# Nanobody design against a Dysgonomonas lipocalin-like domain-containing protein

Target sequence, possibly one domain of the protein: MKHLSCVLLVVLVISCSSDNENEPEYIDNSLLWGSWYRKDTSVDSTVYIFKTDLCTSEYWETWPTTSKVDSYSWTYKLTKDNIILNDKHERPYKLAGNKLSVFENKSTWIEYTKVE

Starting nanobody, numbered sequentially along the chain: QVQLVESGGGLVQPGGSLRLSCAASRSNISDSTVGWYRQAPGKERESVASHYRNGSIKYADSVKGRFTISRDNAKNTVYLQMNSLKPEDTAVYYCTTPSEEGPYRSWGQGTQVTVSS

Co-folded model of the target and the binder:
């Protein structure tokens, strides 16, 4: 029964070193740069614009004329599997050709098409 | 994340009225754009009315003069008053708001409106 004491000490040391909350592995985000489009309804659309470190959602309507009616901006960083908004909010994403899919609202994948 | 719940739908005769509610929780929507959309079977979801952050309001041409969007900030709720209802107004009605937390819209689960004799 005496060998159990040594195992407890090793486990405690390992547990303290597993949390690296301040150093995610950020990657180059240049594949996201530009504008990505989704038709929401017959008269509404969303454009997501990614710049070097800021992204913006623009909400557009076509009635009576085409206009931008609202927008929001966030800082962003990119990891292998996530877009990180405002250093806090992780969004799983997929890039394939001219398609960007983002897992939004903790519930659904939303697909956008690159604006050429 | 904001949670939106629509209510107030039902079965009504042509010419009747209904008042829809969009109640928000987990976040305040008083400074948010909120829209009402609808989707009839076999059709795309379409905008019905919007109450924008800047206070402006827009309606689809098909509902102008019959529908009124309004906001009660104390109740964190947006309403759609629907008067002079027609069979073509039959649809599931959704409220939605652009998120200030990410590049997406939040949607409710919808409420059914059926206009038939």
């Amino acid at each position: 029964m005496k060998h159990l004491s040594c195992v407890l000490l090793v486990v405690l040391v390992i547990s303290c070193s597993s949390d690296n909350e301040n150093e995610p592995e950020y990657i180059d985000n240049s594949l996201l740069w530009g504008s990505w489009y989704r038709k929401d309804t017959s008269v509404d659309s969303t454009v997501y614009i990614f710049k070097t470190d800021l992204c913006t959602s623009e909400y557009w309507e076509t009635w009576p004329t085409t206009s931008k009616v609202d927008s929001y901006s966030w800082t962003y960083k990119l990891t292998k599997d996530n877009i990180i908004l405002n250093d806090k909010h992780e969004r799983p994403y997929k890039l394939a050709g001219n398609k960007l899919s983002v897992f939004e609202n903790k519930s659904t994948w939303i697909e956008y098409t690159k604006v050429e | 994340q904001v949670q939106l719940v629509e209510s107030g739908g039902g079965l009504v005769q042509p010419g009747g009225s209904l008042r829809l509610s969009c109640a928000a929780s987990r976040s305040n929507i008083s400074d948010s754009t909120v829209g009402w959309y609808r989707q009839a079977p076999g059709k795309e979801r379409e905008s019905v009315a919007s109450h924008y952050r800047n206070g402006s309001i827009k309606y689809a041409d098909s509902v102008k003069g019959r529908f009124t969007i309004s906001r009660d900030n104390a109740k964190n709720t947006v309403y759609l008053q629907m008067n002079s209802l027609k069979p073509e107004d039959t649809a599931v009605y959704y409220c939605t708001t652009p998120s200030e937390e990410g590049p997406y819209r939040s949607w409710g689960q919808g409420t059914q409106v059926t206009v038939s004799s």

All structures and binding outcomes here are computed predictions, not measurements.

## CDR2 and the target strands around Glu61 and Asp70

R53L/S99A ranks lower than the starting nanobody, which remains the working design. Arg53 in CDR2 forms a salt bridge with target Asp70 and rests against Tyr72, while Ser99 in CDR3 only grazes the target. Leucine cannot keep that charge pair, a plausible cost, but the variant has no reliable pose to inspect.

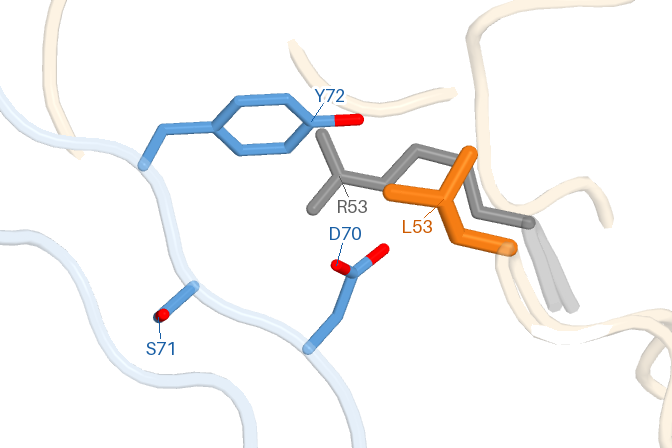
R53L on the earlier pose near target Asp70 and Tyr72, with the old side chain gray, the new one orange and target residues blue. Throughout, dashed lines are the polar contacts of just the one model drawn; a bond that most other predictions lack is treated as absent in the text.

R53I/Y59I/G102R also comes out behind. It removes the same salt bridge, changes binder Tyr59 at the edge of target Trp63, and replaces CDR3's Gly102 with a positive residue near target Arg91. The variant cannot be placed with confidence, and any of these mutations could contribute.

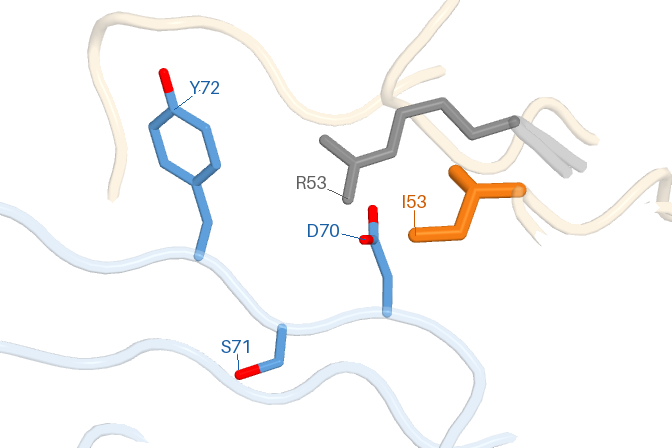
R53I beside target Asp70, Ser71 and Tyr72.

Y52R/K58R/E100Q is predicted to stabilize the complex and becomes the working design. In CDR2, Arg52 turns tyrosine's hydrogen bond with target Glu61 into a salt bridge and keeps the contact with Val69. Arg58 gives up lysine's bridge to Glu61 but stays against target Trp63 and hydrogen-bonds to its backbone. Gln100 retains glutamate's contacts with target Tyr72 and Trp74.

Nearby, binder Ser50 gains contacts with Glu61 and Trp63, Thr33 adds a backbone hydrogen bond to target Asp70, and Arg53 leaves Tyr72. The reorganization around Glu61 may explain the gain, though no mutation is isolated.

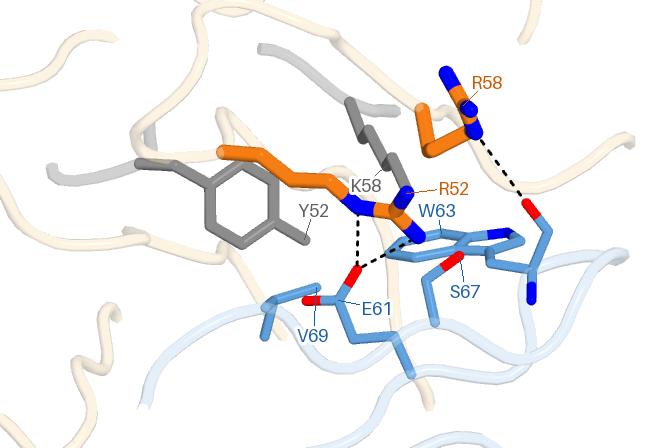
Y52R/K58R with target Glu61, Trp63 and Val69.

For R52Y/P98V, the predicted effect is strongly negative, and no dependable pose emerges. Tyrosine forfeits the Glu61 salt bridge, and valine replaces a CDR3 proline lying against target Tyr59 and Asp70. Since the starting design accommodates Tyr52, losing proline's rigidity may be part of the problem.

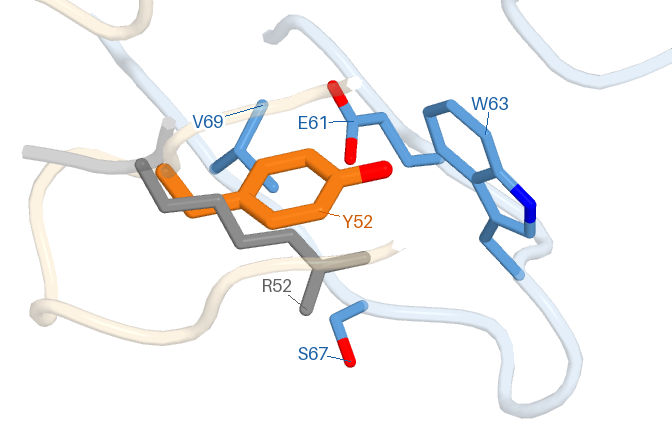
R52Y overlaid on the earlier pose, near target Glu61 and Val69.

## CDR3 and the target strands around Tyr48 and Arg91

G102E/Y104F ranks lower than the working design. Glu102 trades glycine's backbone hydrogen bond to target Tyr59 for a salt bridge with Arg91. Binder Tyr104 contacts target Tyr59, Glu104 and Ile110, whereas Phe104 settles among Tyr48, Leu85, Arg91, Val102, Glu104 and Tyr112. These contacts look favorable and do not explain the result, although binder Pro103 does lose its packing against Tyr48.

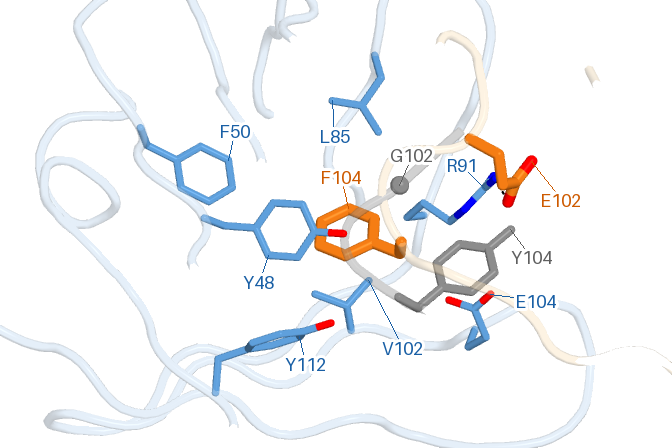
G102E/Y104F among target Tyr48, Leu85, Arg91 and Val102.

G102E/R105N is predicted to diminish binding sharply. Binder Arg105 forms a salt bridge with target Asp44, which neutral asparagine cannot replace. Making CDR3 more negative beside acidic target residues may be costly, but the pose is too uncertain to confirm this.

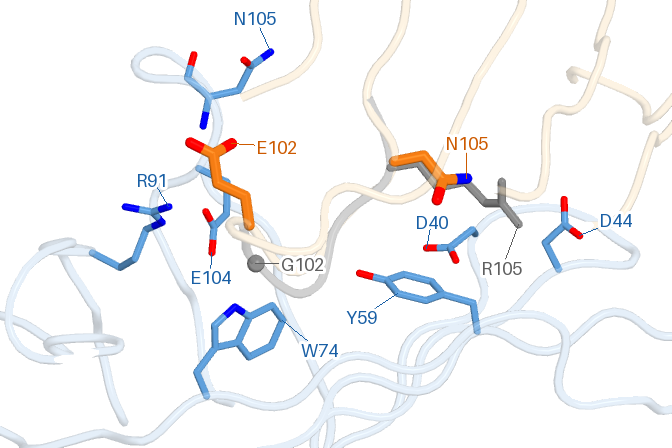
G102E/R105N on the earlier pose, with target Asp40, Asp44, Tyr59 and Arg91.

R52Y/G102E/R105N likewise comes out far behind, without a credible binding mode. It removes the arginines that pair with target Glu61 and Asp44. Because G102E/R105N already fares so poorly, this says little about position 52 itself.

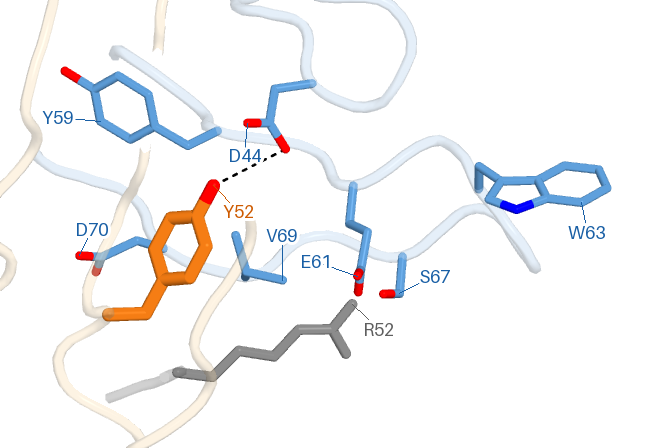
R52Y near target Glu61, Trp63 and Val69.

Y59K/P103I is predicted to destabilize the complex. Binder Tyr59 only brushes target Trp63, while Pro103 sits against target Tyr48 and Tyr112 and makes a backbone hydrogen bond to the latter. Isoleucine may reshape that turn, though the variant's placement is unresolved.

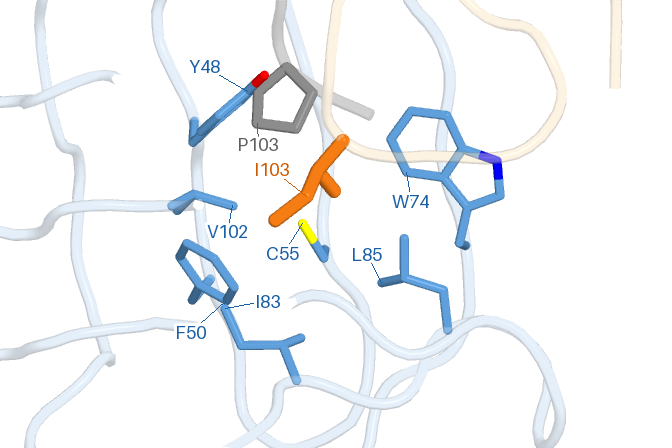
P103I with target Tyr48, Trp74 and Leu85.

R52H/S99L/Y104A comes out behind in the prediction. His52 keeps a hydrogen bond to target Glu61 in place of the salt bridge. Ala104 still touches target Glu104 but loses Ile110 and the backbone bond to Tyr59. Leu99 reaches target Asn105, binder Arg58 pairs with Glu61, and Arg53 bonds to the backbone of target Ser71. These gains apparently do not make up for the missing charge and aromatic ring.

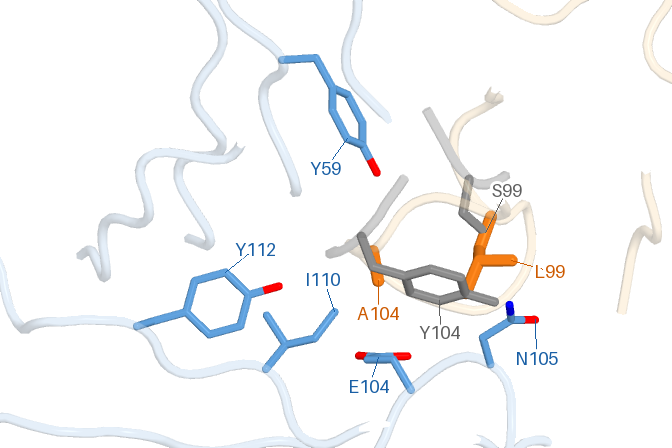
S99L/Y104A near target Tyr59, Glu104, Asn105 and Ile110.

Y59W/Y104D ranks far lower and yields no trustworthy pose. Aspartate replaces a ring lying against target Glu104 and Ile110, so repulsion and lost nonpolar contact are both plausible. The bulkier tryptophan at binder position 59 could also contribute.

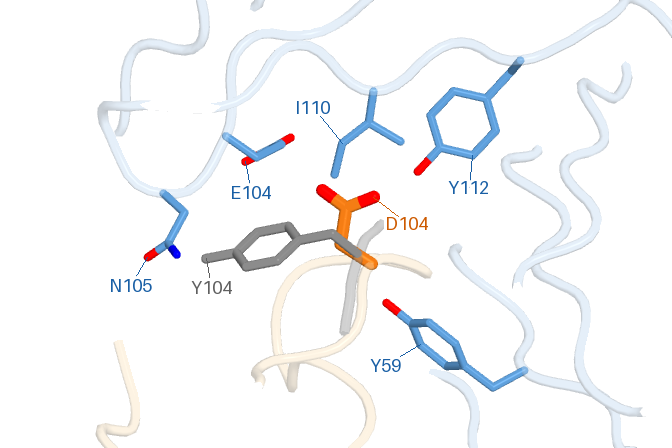
Y104D laid onto the earlier pose beside target Glu104 and Ile110.

The predicted effect of R58K/G102E is negative. Lys58 stays against target Trp63 but lacks arginine's hydrogen bond to its backbone. Glu102 loses glycine's bond to target Tyr59 and merely skims Asn105, so both positions seem to give up an interaction for little return.

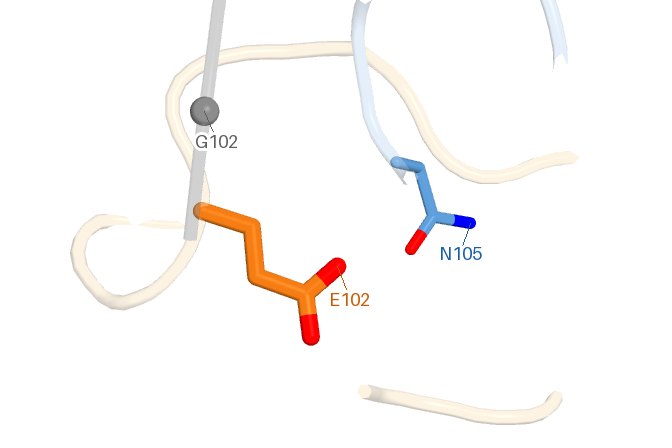
G102E near target Asn105, with the old binder laid onto the new pose.

S99E/Q100D/Y104H is predicted to destabilize the complex greatly. It adds acids where Ser99 grazes the target and Gln100 meets target Tyr72 and Trp74, and puts a smaller, more polar ring at 104. Those charges may suit this aromatic surface poorly, but the new contacts cannot be assigned.

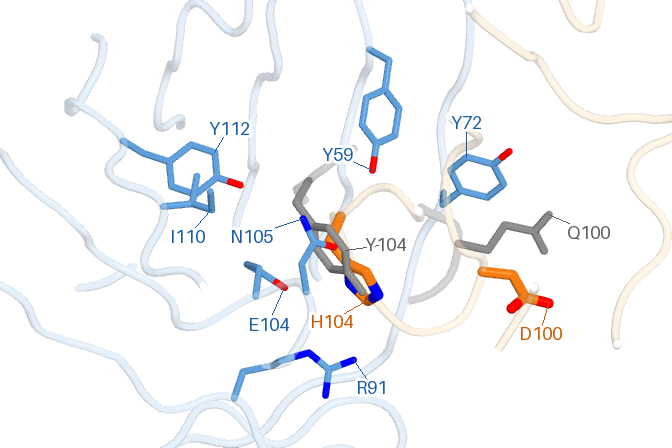
Q100D/Y104H with target Tyr59, Tyr72 and Glu104.

T33F/P103T/Y104D also falls far behind, with no settled pose. In CDR1, Thr33 touches target Val69 and hydrogen-bonds to Asp70, a role that phenylalanine's side chain cannot fill. The variant also removes the proline at 103 and again brings aspartate near target Glu104, so the cause cannot be narrowed down.

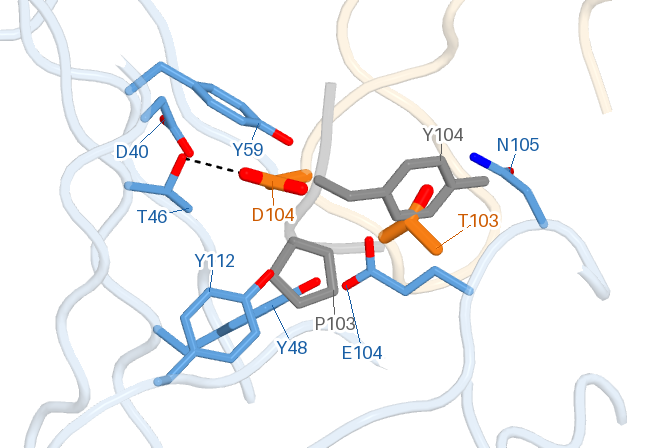
P103T/Y104D near target Tyr48, Glu104 and Tyr112.

## The target loops at Trp63 and Asn105 and their neighboring strands

R58Y/P103Y is predicted to boost binding and is carried forward as the working design. Tyr58 drops arginine's hydrogen bond but lies against both target Trp63 and Pro64, natural partners for an aromatic ring. Tyr103 contacts target Arg91, Glu104 and Asn105 instead of proline's Tyr48 and Tyr112.

Binder Tyr104 gains a backbone hydrogen bond to Tyr48, Arg52 takes over the bond to the Trp63 backbone, and framework Ser47 meets target Thr41. The benefit could come from either mutation or both.

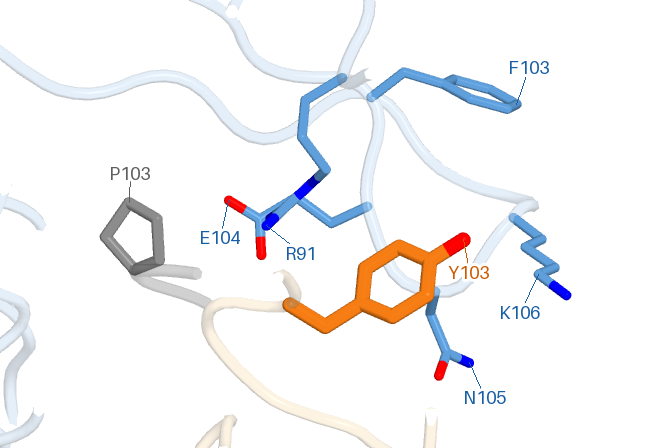
P103Y with target Arg91, Glu104 and Asn105, the old binder superimposed on the new pose.

G102E/Y103P ranks far below this working design. The restored proline lies against target Trp74, Leu85 and His89, away from tyrosine's partners, and Glu102 makes only glancing contact, as glycine does. Backbone hydrogen bonds from binder Tyr104 to target Tyr48 and from binder Trp107 to target Asn105 disappear, as does Ser47's contact with Thr41. This suggests a less favorable seating of CDR3 as a whole.

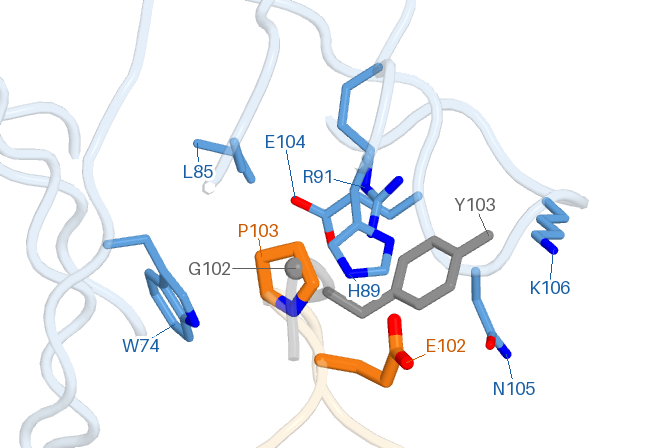
G102E/Y103P among target Trp74, Leu85, His89 and Arg91.

S32D/Y58L is predicted to diminish binding substantially, and its pose is unreliable. Ser32 in CDR1 lies just within reach of target Asp70, which might repel an aspartate. Leucine lacks the flat ring that Tyr58 presents to target Trp63 and Pro64. Either could be responsible.

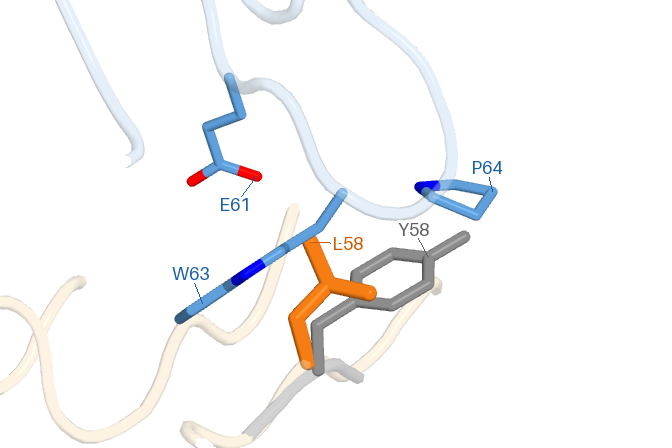
Y58L on the earlier pose beside target Trp63 and Pro64.

G102E/Y104F, now made alongside Tyr58 and Tyr103, comes out ahead and becomes the working design. Glu102 makes a backbone hydrogen bond to target Arg91, which glycine hardly contacts. Phe104 gives up tyrosine's hydrogen bonds to target Asp40, Thr46 and Tyr48 and nestles among Tyr48, Trp74, Leu85, Arg91, Val102 and Glu104. That largely nonpolar pocket should suit a ring without a hydroxyl.

Binder Arg105 also gains a salt bridge with target Asp40, and Trp107 adds contacts with target Glu104 and Thr108. The same pair ranks lower before R58Y/P103Y, so its value depends on that background, perhaps because Tyr103 positions the loop differently.

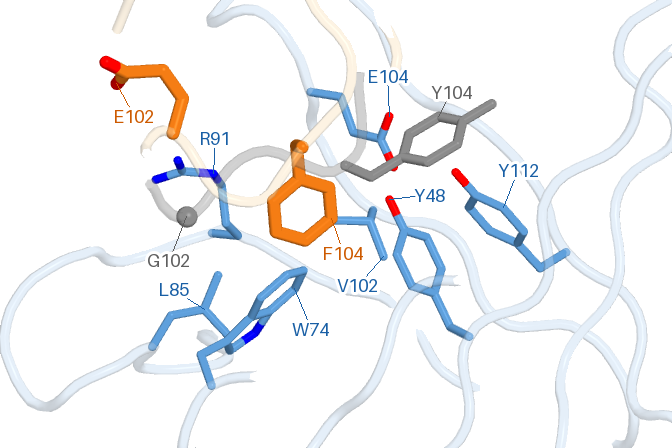
G102E/Y104F with target Tyr48, Trp74, Leu85 and Arg91.

## The whole interface

The best design overall carries Y52R/K58Y/E100Q/G102E/P103Y/Y104F. It ranks far higher than the start, and its predicted interface is moderately confident.

Final sequence: QVQLVESGGGLVQPGGSLRLSCAASRSNISDSTVGWYRQAPGKERESVASHRRNGSIYYADSVKGRFTISRDNAKNTVYLQMNSLKPEDTAVYYCTTPSQEEYFRSWGQGTQVTVSS

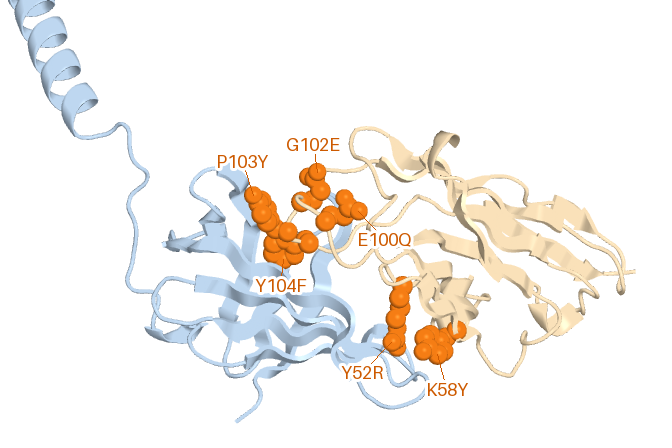
The final complex, with the target pale blue, the binder pale orange and side chains that differ from the start as orange spheres.

In CDR2, the predictions favor arginine at 52 and a small hydroxyl at 50 for target Glu61, with an aromatic ring at 58 for Trp63 and Pro64. In CDR3, they favor proline at 98 against target Tyr59, tyrosine at 103 beside Asn105, phenylalanine at 104 in the Tyr48 pocket, and arginine at 105 for Asp40. Binder Glu102 and Phe104 are favored only as a pair, with Tyr58 and Tyr103 present.

Binder Thr33 supplies a hydrogen bond to target Asp70. Framework Tyr37, Ser47 and Trp107 also make contact but are untested, as is Arg45, which bonds to the backbone of target Asp40 while lying close to the like-charged Arg38.

The predictions disfavor variants that remove the binder's arginine at 52, 53 or 105, put a small or acidic residue or histidine at 104, or introduce acids at 32, 99 or 100. Every variant combines mutations, so these preferences are inferred from combinations and may shift with the surrounding sequence.